# Shaping a nanobody against RsfS

How can a nanobody cover a patch of oily and aromatic side chains while also satisfying the polar groups in and around it? That is the problem posed by this site on the ribosomal silencing factor RsfS from Succinivibrionaceae. All structures and binding outcomes here are computational predictions, and none has been measured.

Target: MTNQAIIENITSAIEDIKGRDISVIDVRETSDVADYYMICTGTSTRHTTAIAEKVSESLHRSGIRTYGIEGEKSGDWVLLDAGSVILHVMIPQARDDYQLEKLYTA

Starting nanobody: QVQLQESGGGLVQPGGSLRLSCAASGSVSSIFMIGWYRQVPGKERELVATITVDGPTIFADSARGRFTISRGNAKNTVYLQMNNLKPEDTAVYYCWSVNWREPGSPTWGQGTQVTVSS

Structure prediction before any mutation:
Amino acid sequence: MTNQAIIENITSAIEDIKGRDISVIDVRETSDVADYYMICTGTSTRHTTAIAEKVSESLHRSGIRTYGIEGEKSGDWVLLDAGSVILHVMIPQARDDYQLEKLYTA
Amino acid sequence: QVQLQESGGGLVQPGGSLRLSCAASGSVSSIFMIGWYRQVPGKERELVATITVDGPTIFADSARGRFTISRGNAKNTVYLQMNNLKPEDTAVYYCWSVNWREPGSPTWGQGTQVTVSS
Repeated sequence: MTNQAIIENITSAIEDIKGRDISVIDVRETSDVADYYMICTGTSTRHTTAIAEKVSESLHRSGIRTYGIEGEKSGDWVLLDAGSVILHVMIPQARDDYQLEKLYTA
Repeated sequence: QVQLQESGGGLVQPGGSLRLSCAASGSVSSIFMIGWYRQVPGKERELVATITVDGPTIFADSARGRFTISRGNAKNTVYLQMNNLKPEDTAVYYCWSVNWREPGSPTWGQGTQVTVSS
């Protein structure tokens, strides 16, 4: 499965469940563990968890292996490991606090 | 769990330098990012600098060009080198980390005081 196909699957699943502000960051030159980070916003801790679960289900239906979901207890920042692509689903405050985009695009 | 211990704070004159250290212990292999916040009494904590496990760094505008952040290779220690210090840099400096297995629940150190005064 290509990175583009994985990114498109994740993007569509996020949009279907009304996730917002999708960023795609090429980290191939900075990370040893992933090719891309994707970041999106959920409106609540329940919504961030639901987004991650929806994306995981969509990837599995397309035959794309995932390696886990982390951070579901709090829901402020939920992480889905899709191998070459890692999805970060954050509430607005967490996204502003941690500044992942600035870290990896600067 | 990760435990963080800061050191290196103190009193310094304007224009001086200090080097802060943060020693991480416990479940350190899962640290995704680690860095420094500071807090002036009566104000919210503000970001100073962050370094990720992959190497990328970010600095607050007030720190850019004066501060550097680095990690020891075989050590679980992060350093903040602060140069050309100004009175407005006076604050309690907290080491802070995110464990990627619990990314929404960061760990904080106890803080170290930096005072810049003539």

Numbering is sequential along each chain, without an antibody scheme. Residues belong to the nanobody unless labelled as the target's.

## Variant 1

Q: I58 in CDR2 rests against target Q99, K102 and L103. What does I58L do?

A: It is expected to enhance affinity and is carried forward. Leucine keeps the same partners, while framework Y37 loses its hydrogen bond to the backbone of target D97. Leucine's shape may fit better, though the contacts do not explain the gain.

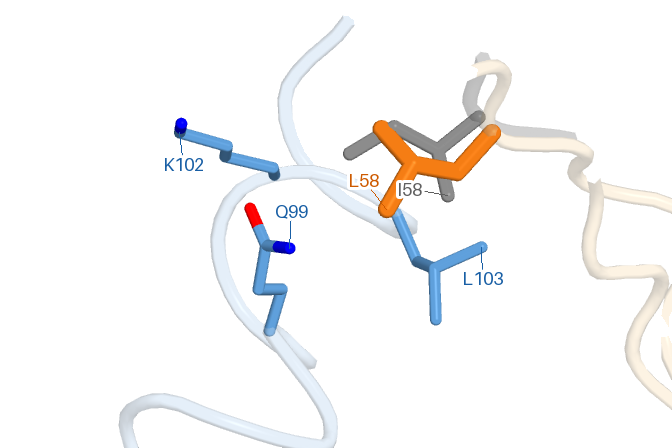
I58L beside target Q99, K102 and L103, with the old side chain gray, the new one orange and target residues blue. In every panel, a dashed line is a polar contact in that particular model; some don't hold up in repeat predictions, and the text doesn't count them.

## Variant 2

Q: In CDR3, V98 lies against target W77 and Y98, R101 grazes target E70 and G71, and S105 brushes target S74. What follows from V98I, R101K and S105T?

A: Together they are expected to enhance affinity, and all are kept. I98 holds the same rings, K101 forms a salt bridge with target E70, T105 stays peripheral, and W100 reaches target I86. Fuller packing and charge pairing may both contribute.

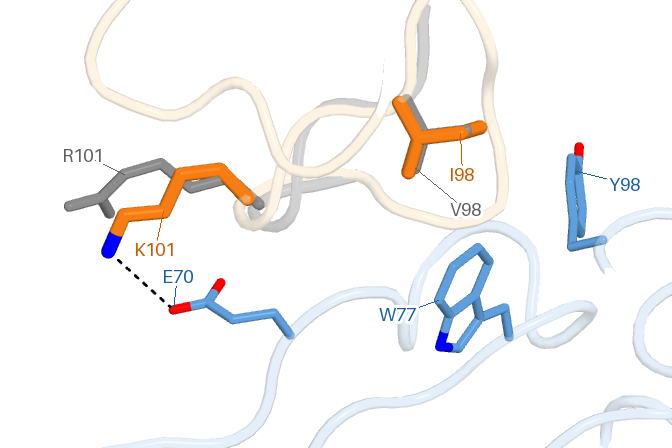
V98I and R101K with target E70, W77 and Y98.

## Variant 3

Q: E102 has no stable target contact. Does E102D matter?

A: Predicted affinity is essentially unchanged, so E102 stays. Aspartate only skims target G71, probably too lightly to count.

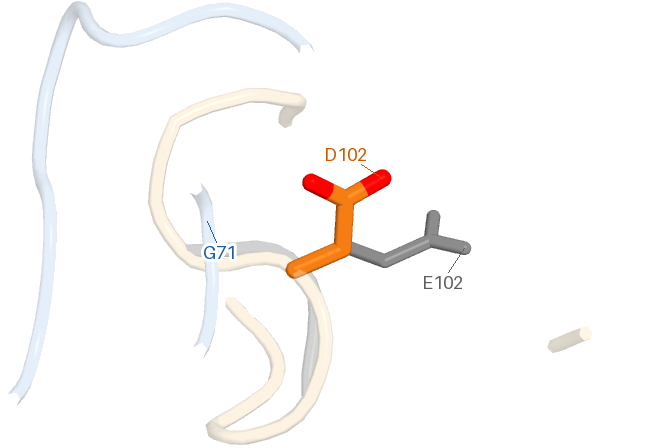
E102D near target G71.

## Variant 4

Q: W96 leans on target Y98, while N99 has no lasting partner. How do W96E and N99S fare?

A: The pair is expected to enhance affinity and joins the best design so far. E96 packs against target Y98 and hydrogen-bonds to it, while S99 remains unengaged. M33, P56 and W100 gain contact with target Y98, L103 and V33, respectively, and P103 leaves target G71. Accepting the tyrosine's hydroxyl hydrogen plausibly helps, but neither replacement is tested alone.

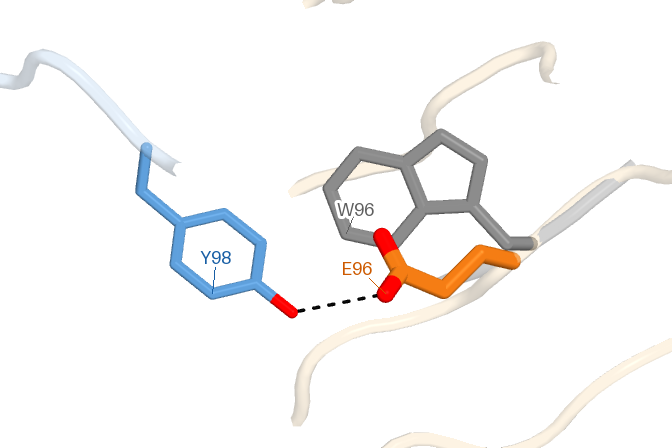
W96E beside target Y98.

## Variant 5

Q: P56 sits against target L103 and Y104, and E96 bonds to target Y98. What about P56L with E96W?

A: This combination is expected to reduce affinity. L56 keeps proline's partners, but W96 lacks the hydrogen bond, and D54 loses its bond to target Y37. Weaker polar pairing or a less rigid CDR2 could be responsible.

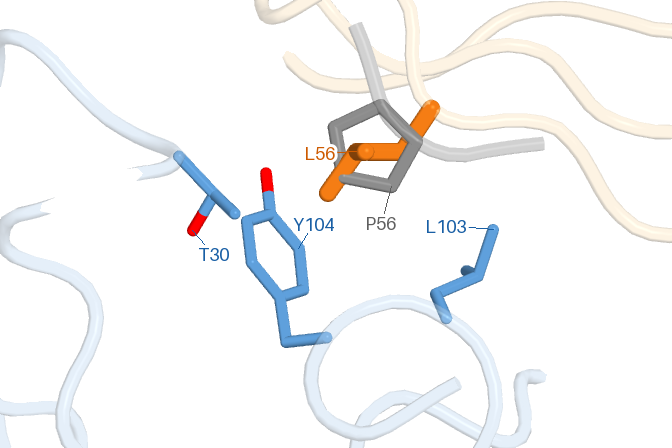
P56L with target T30, L103 and Y104.

## Variant 6

Q: L58 spans target Q99, K102 and L103. What happens with L58T?

A: Reduced affinity is expected. Threonine retains only target L103, while M33 and T50 lose contact with target L100 and L103, respectively. It seems too short and polar to cover this helical surface.

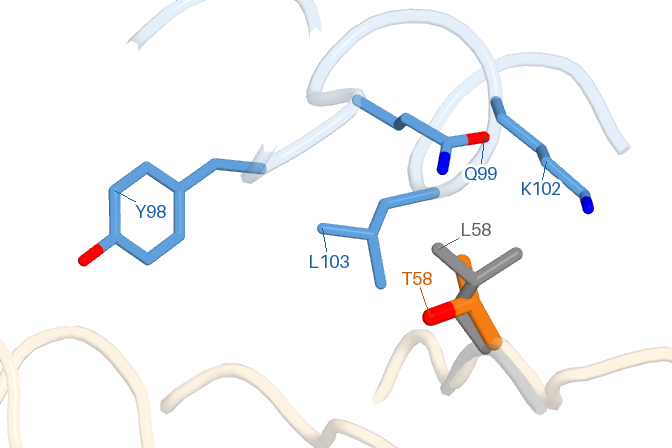
L58T with target Y98, Q99, K102 and L103.

## Variant 7

Q: D54 hydrogen-bonds to target S31, Y37 and Y104, and E102 now grazes target K73. What do D54S and E102Y bring?

A: They are expected to reduce affinity sharply. S54 bonds only to the backbone of target T30, Y102 finds no steady partner, and F32 loses target H88. Serine probably cannot bridge the hydroxyls that the carboxylate gathers, although E102Y may contribute.

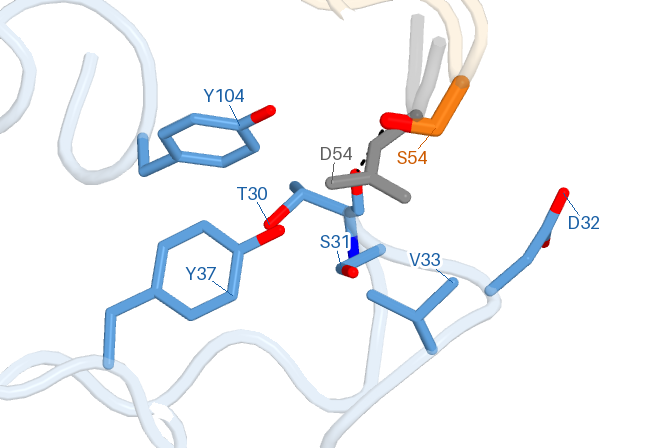
D54S among target T30, S31, D32, Y37 and Y104.

## Variant 8

Q: F32 in CDR1 nestles among target Y37, W77, H88 and L100, and P103 touches target W77. What comes of F32H with P103F?

A: A large reduction in affinity is expected. The model cannot place this variant reliably, so its contacts offer no explanation. A more polar ring at 32 or the loss of proline's constraint might be the cause.

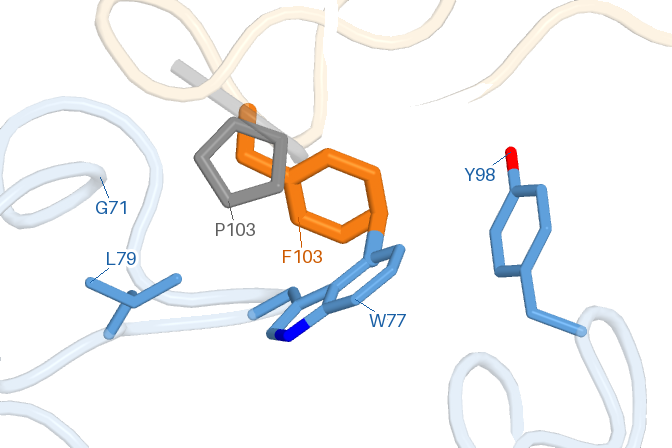
P103F with target G71, W77, L79 and Y98.

## Variant 9

Q: T52 contacts target L103 and hydrogen-bonds to target Y104, T57 brushes target L103, and P103 meets target W77. How do T52V, T57R and P103K fare?

A: They are expected to reduce affinity greatly, and no dependable binding arrangement emerges. They remove a hydroxyl at 52, add positive charges and release a proline, but these effects cannot be separated.

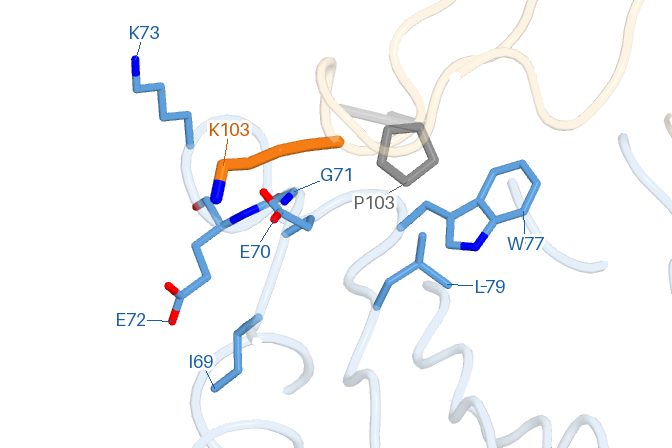
P103K laid onto the earlier design's pose, near target E70, G71, W77 and L79.

## Variant 10

Q: D54 links target S31, Y37 and Y104 through hydrogen bonds. What is the effect of D54Y?

A: This single replacement is expected to reduce affinity steeply. Tyrosine lies against target D32 and V33 without those hydrogen bonds, and F32 and M33 lose contacts too. Added bulk apparently cannot stand in for a compact acceptor.

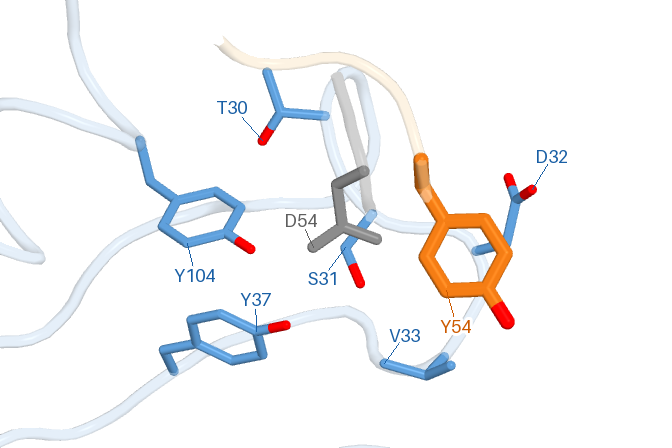
D54Y among target S31, D32, V33, Y37 and Y104.

## Variant 11

Q: With D54 bonded to target S31, Y37 and Y104, and T57 skimming target L103, what do D54S and T57P do?

A: Affinity is expected to be much reduced. S54 again bonds only to the backbone of target T30, P57 has no stable partner, and T50 and T52 lose contact with target L103. The repeated pattern implicates the loss of aspartate, though proline may also distort CDR2.

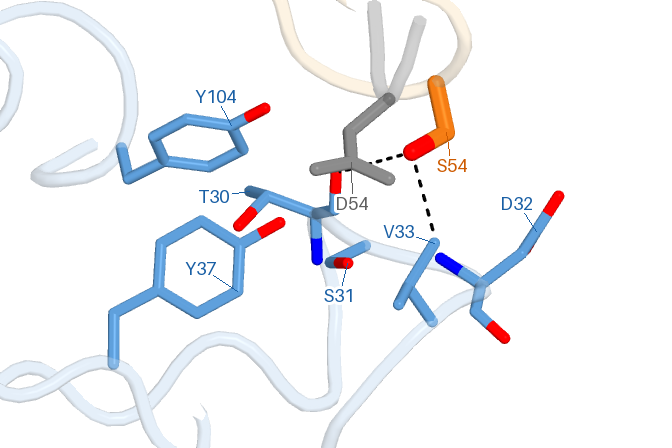
D54S with target T30, S31, Y37 and Y104.

## Variant 12

Q: T52 lies against target L103 and Y104, hydrogen-bonding to the latter. What does T52I change?

A: It is expected to reduce affinity substantially. Isoleucine keeps the packing but cannot make the bond. D54 also loses target S31 and sits near the like-charged target D32, suggesting that threonine helps position its neighbour.

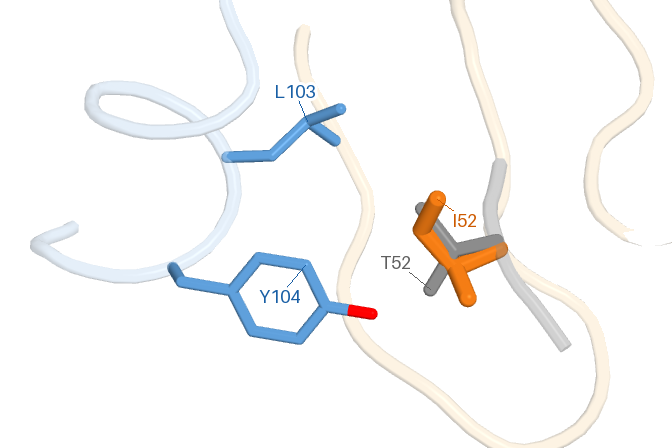
T52I beside target L103 and Y104.

## Variant 13

Q: F32 fits among target Y37, W77, H88 and L100, while E102 brushes target K73. What results from F32W and E102F?

A: The expectation is greatly reduced affinity. W32 gives up target Y37 and bonds to target Y104, which loses its bond to T52. F102 has no steady contact. The larger ring may disturb CDR2's bonding, although it is not tested alone.

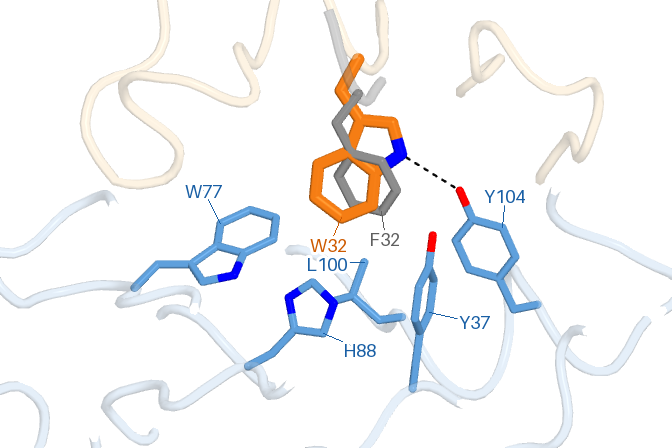
F32W among target Y37, W77, H88, L100 and Y104.

## Variant 14

Q: F32 contacts target Y37, W77, H88 and L100, and W100 covers target V33, Y37, L79 and I86. How about F32Y with W100F?

A: These replacements are expected to reduce affinity considerably. Y32 bonds to target Y104 but leaves target Y37 and H88, while F100 keeps only target L79. A shifted ring at 32 and thinner coverage at 100 could both be costly.

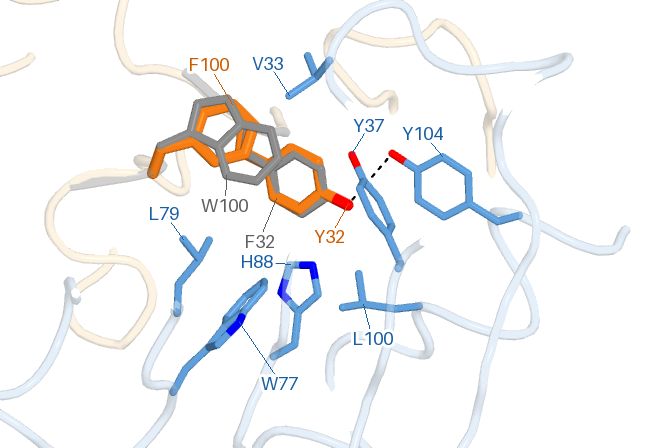
F32Y and W100F with target V33, Y37, W77, L79, H88 and Y104.

## Variant 15

Q: L58 lies along target Q99, K102 and L103. Where does L58Q lead?

A: It is expected to reduce affinity. Glutamine bonds to the backbone of target Y98 but packs only against target L103, which T50 no longer touches. As with threonine, polarity seems a poor trade for leucine's coverage.

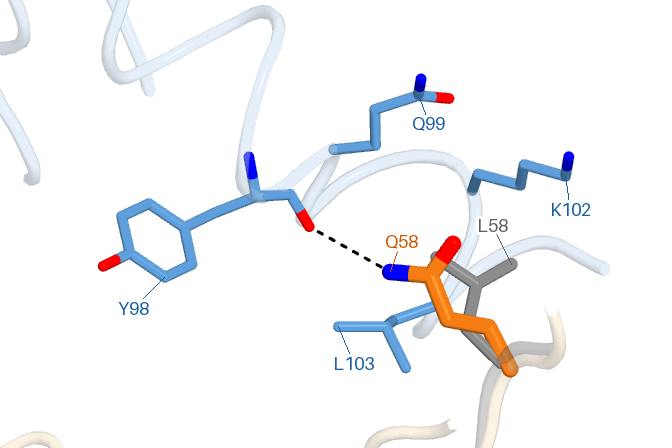
L58Q with target Y98, Q99, K102 and L103.

## Variant 16

Q: T50 touches target L103, D54 bonds to target S31, Y37 and Y104, and T105 grazes target S74. What do T50I, D54T and T105P yield?

A: Severely reduced affinity is expected, and the model finds no trustworthy placement. Losing D54 fits the earlier pattern, but the other replacements may share responsibility.

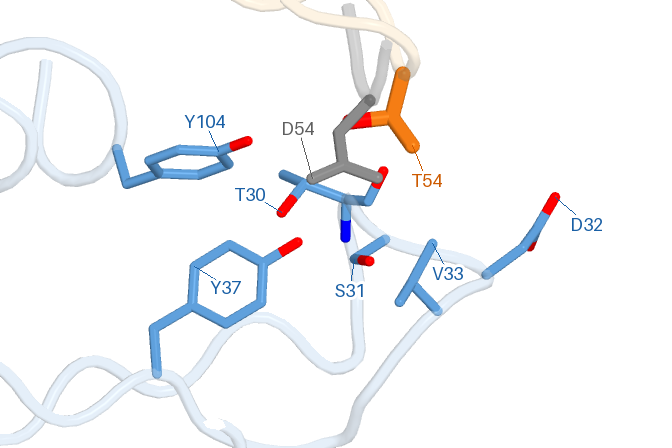
D54T laid onto the earlier design's pose, near target S31, Y37 and Y104.

## The resulting design

Variant 4 is the overall best, carrying I58L, W96E, V98I, N99S, R101K and S105T. Its interface is modelled with confidence, and its replacements together are expected to enhance affinity greatly over the start.

Final nanobody: QVQLQESGGGLVQPGGSLRLSCAASGSVSSIFMIGWYRQVPGKERELVATITVDGPTLFADSARGRFTISRGNAKNTVYLQMNNLKPEDTAVYYCESISWKEPGTPTWGQGTQVTVSS

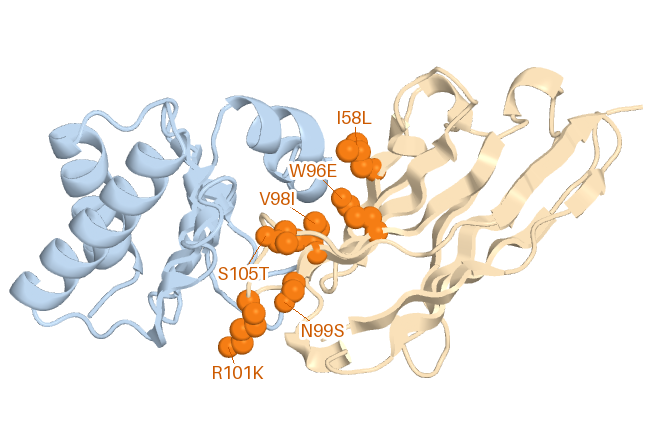
The final complex, with the target pale blue, the nanobody pale orange and side chains that differ from the start as orange spheres.

## What this target wants

The predictions favor small polar side chains in CDR2: aspartate at 54 for target S31, Y37 and Y104, and threonine at 52 for target Y104. Beside them, leucine at 58 is the favored cover for target Q99, K102 and L103. Single replacements support all of these preferences.

Evidence elsewhere comes from combined replacements. It favors phenylalanine at 32 and isoleucine at 98 against target W77 and its neighbours, tryptophan at 100 over target L79 and I86, and prolines at 56 and 103. Glutamate at 96 pairs with target Y98, and lysine at 101 with target E70.

The predictions argue against removing the carboxylate at 54, placing a purely hydrophobic side chain at 52, or making 58 polar. Other rings at 32 also warrant caution, since a new hydrogen bond there comes with the loss of existing contacts.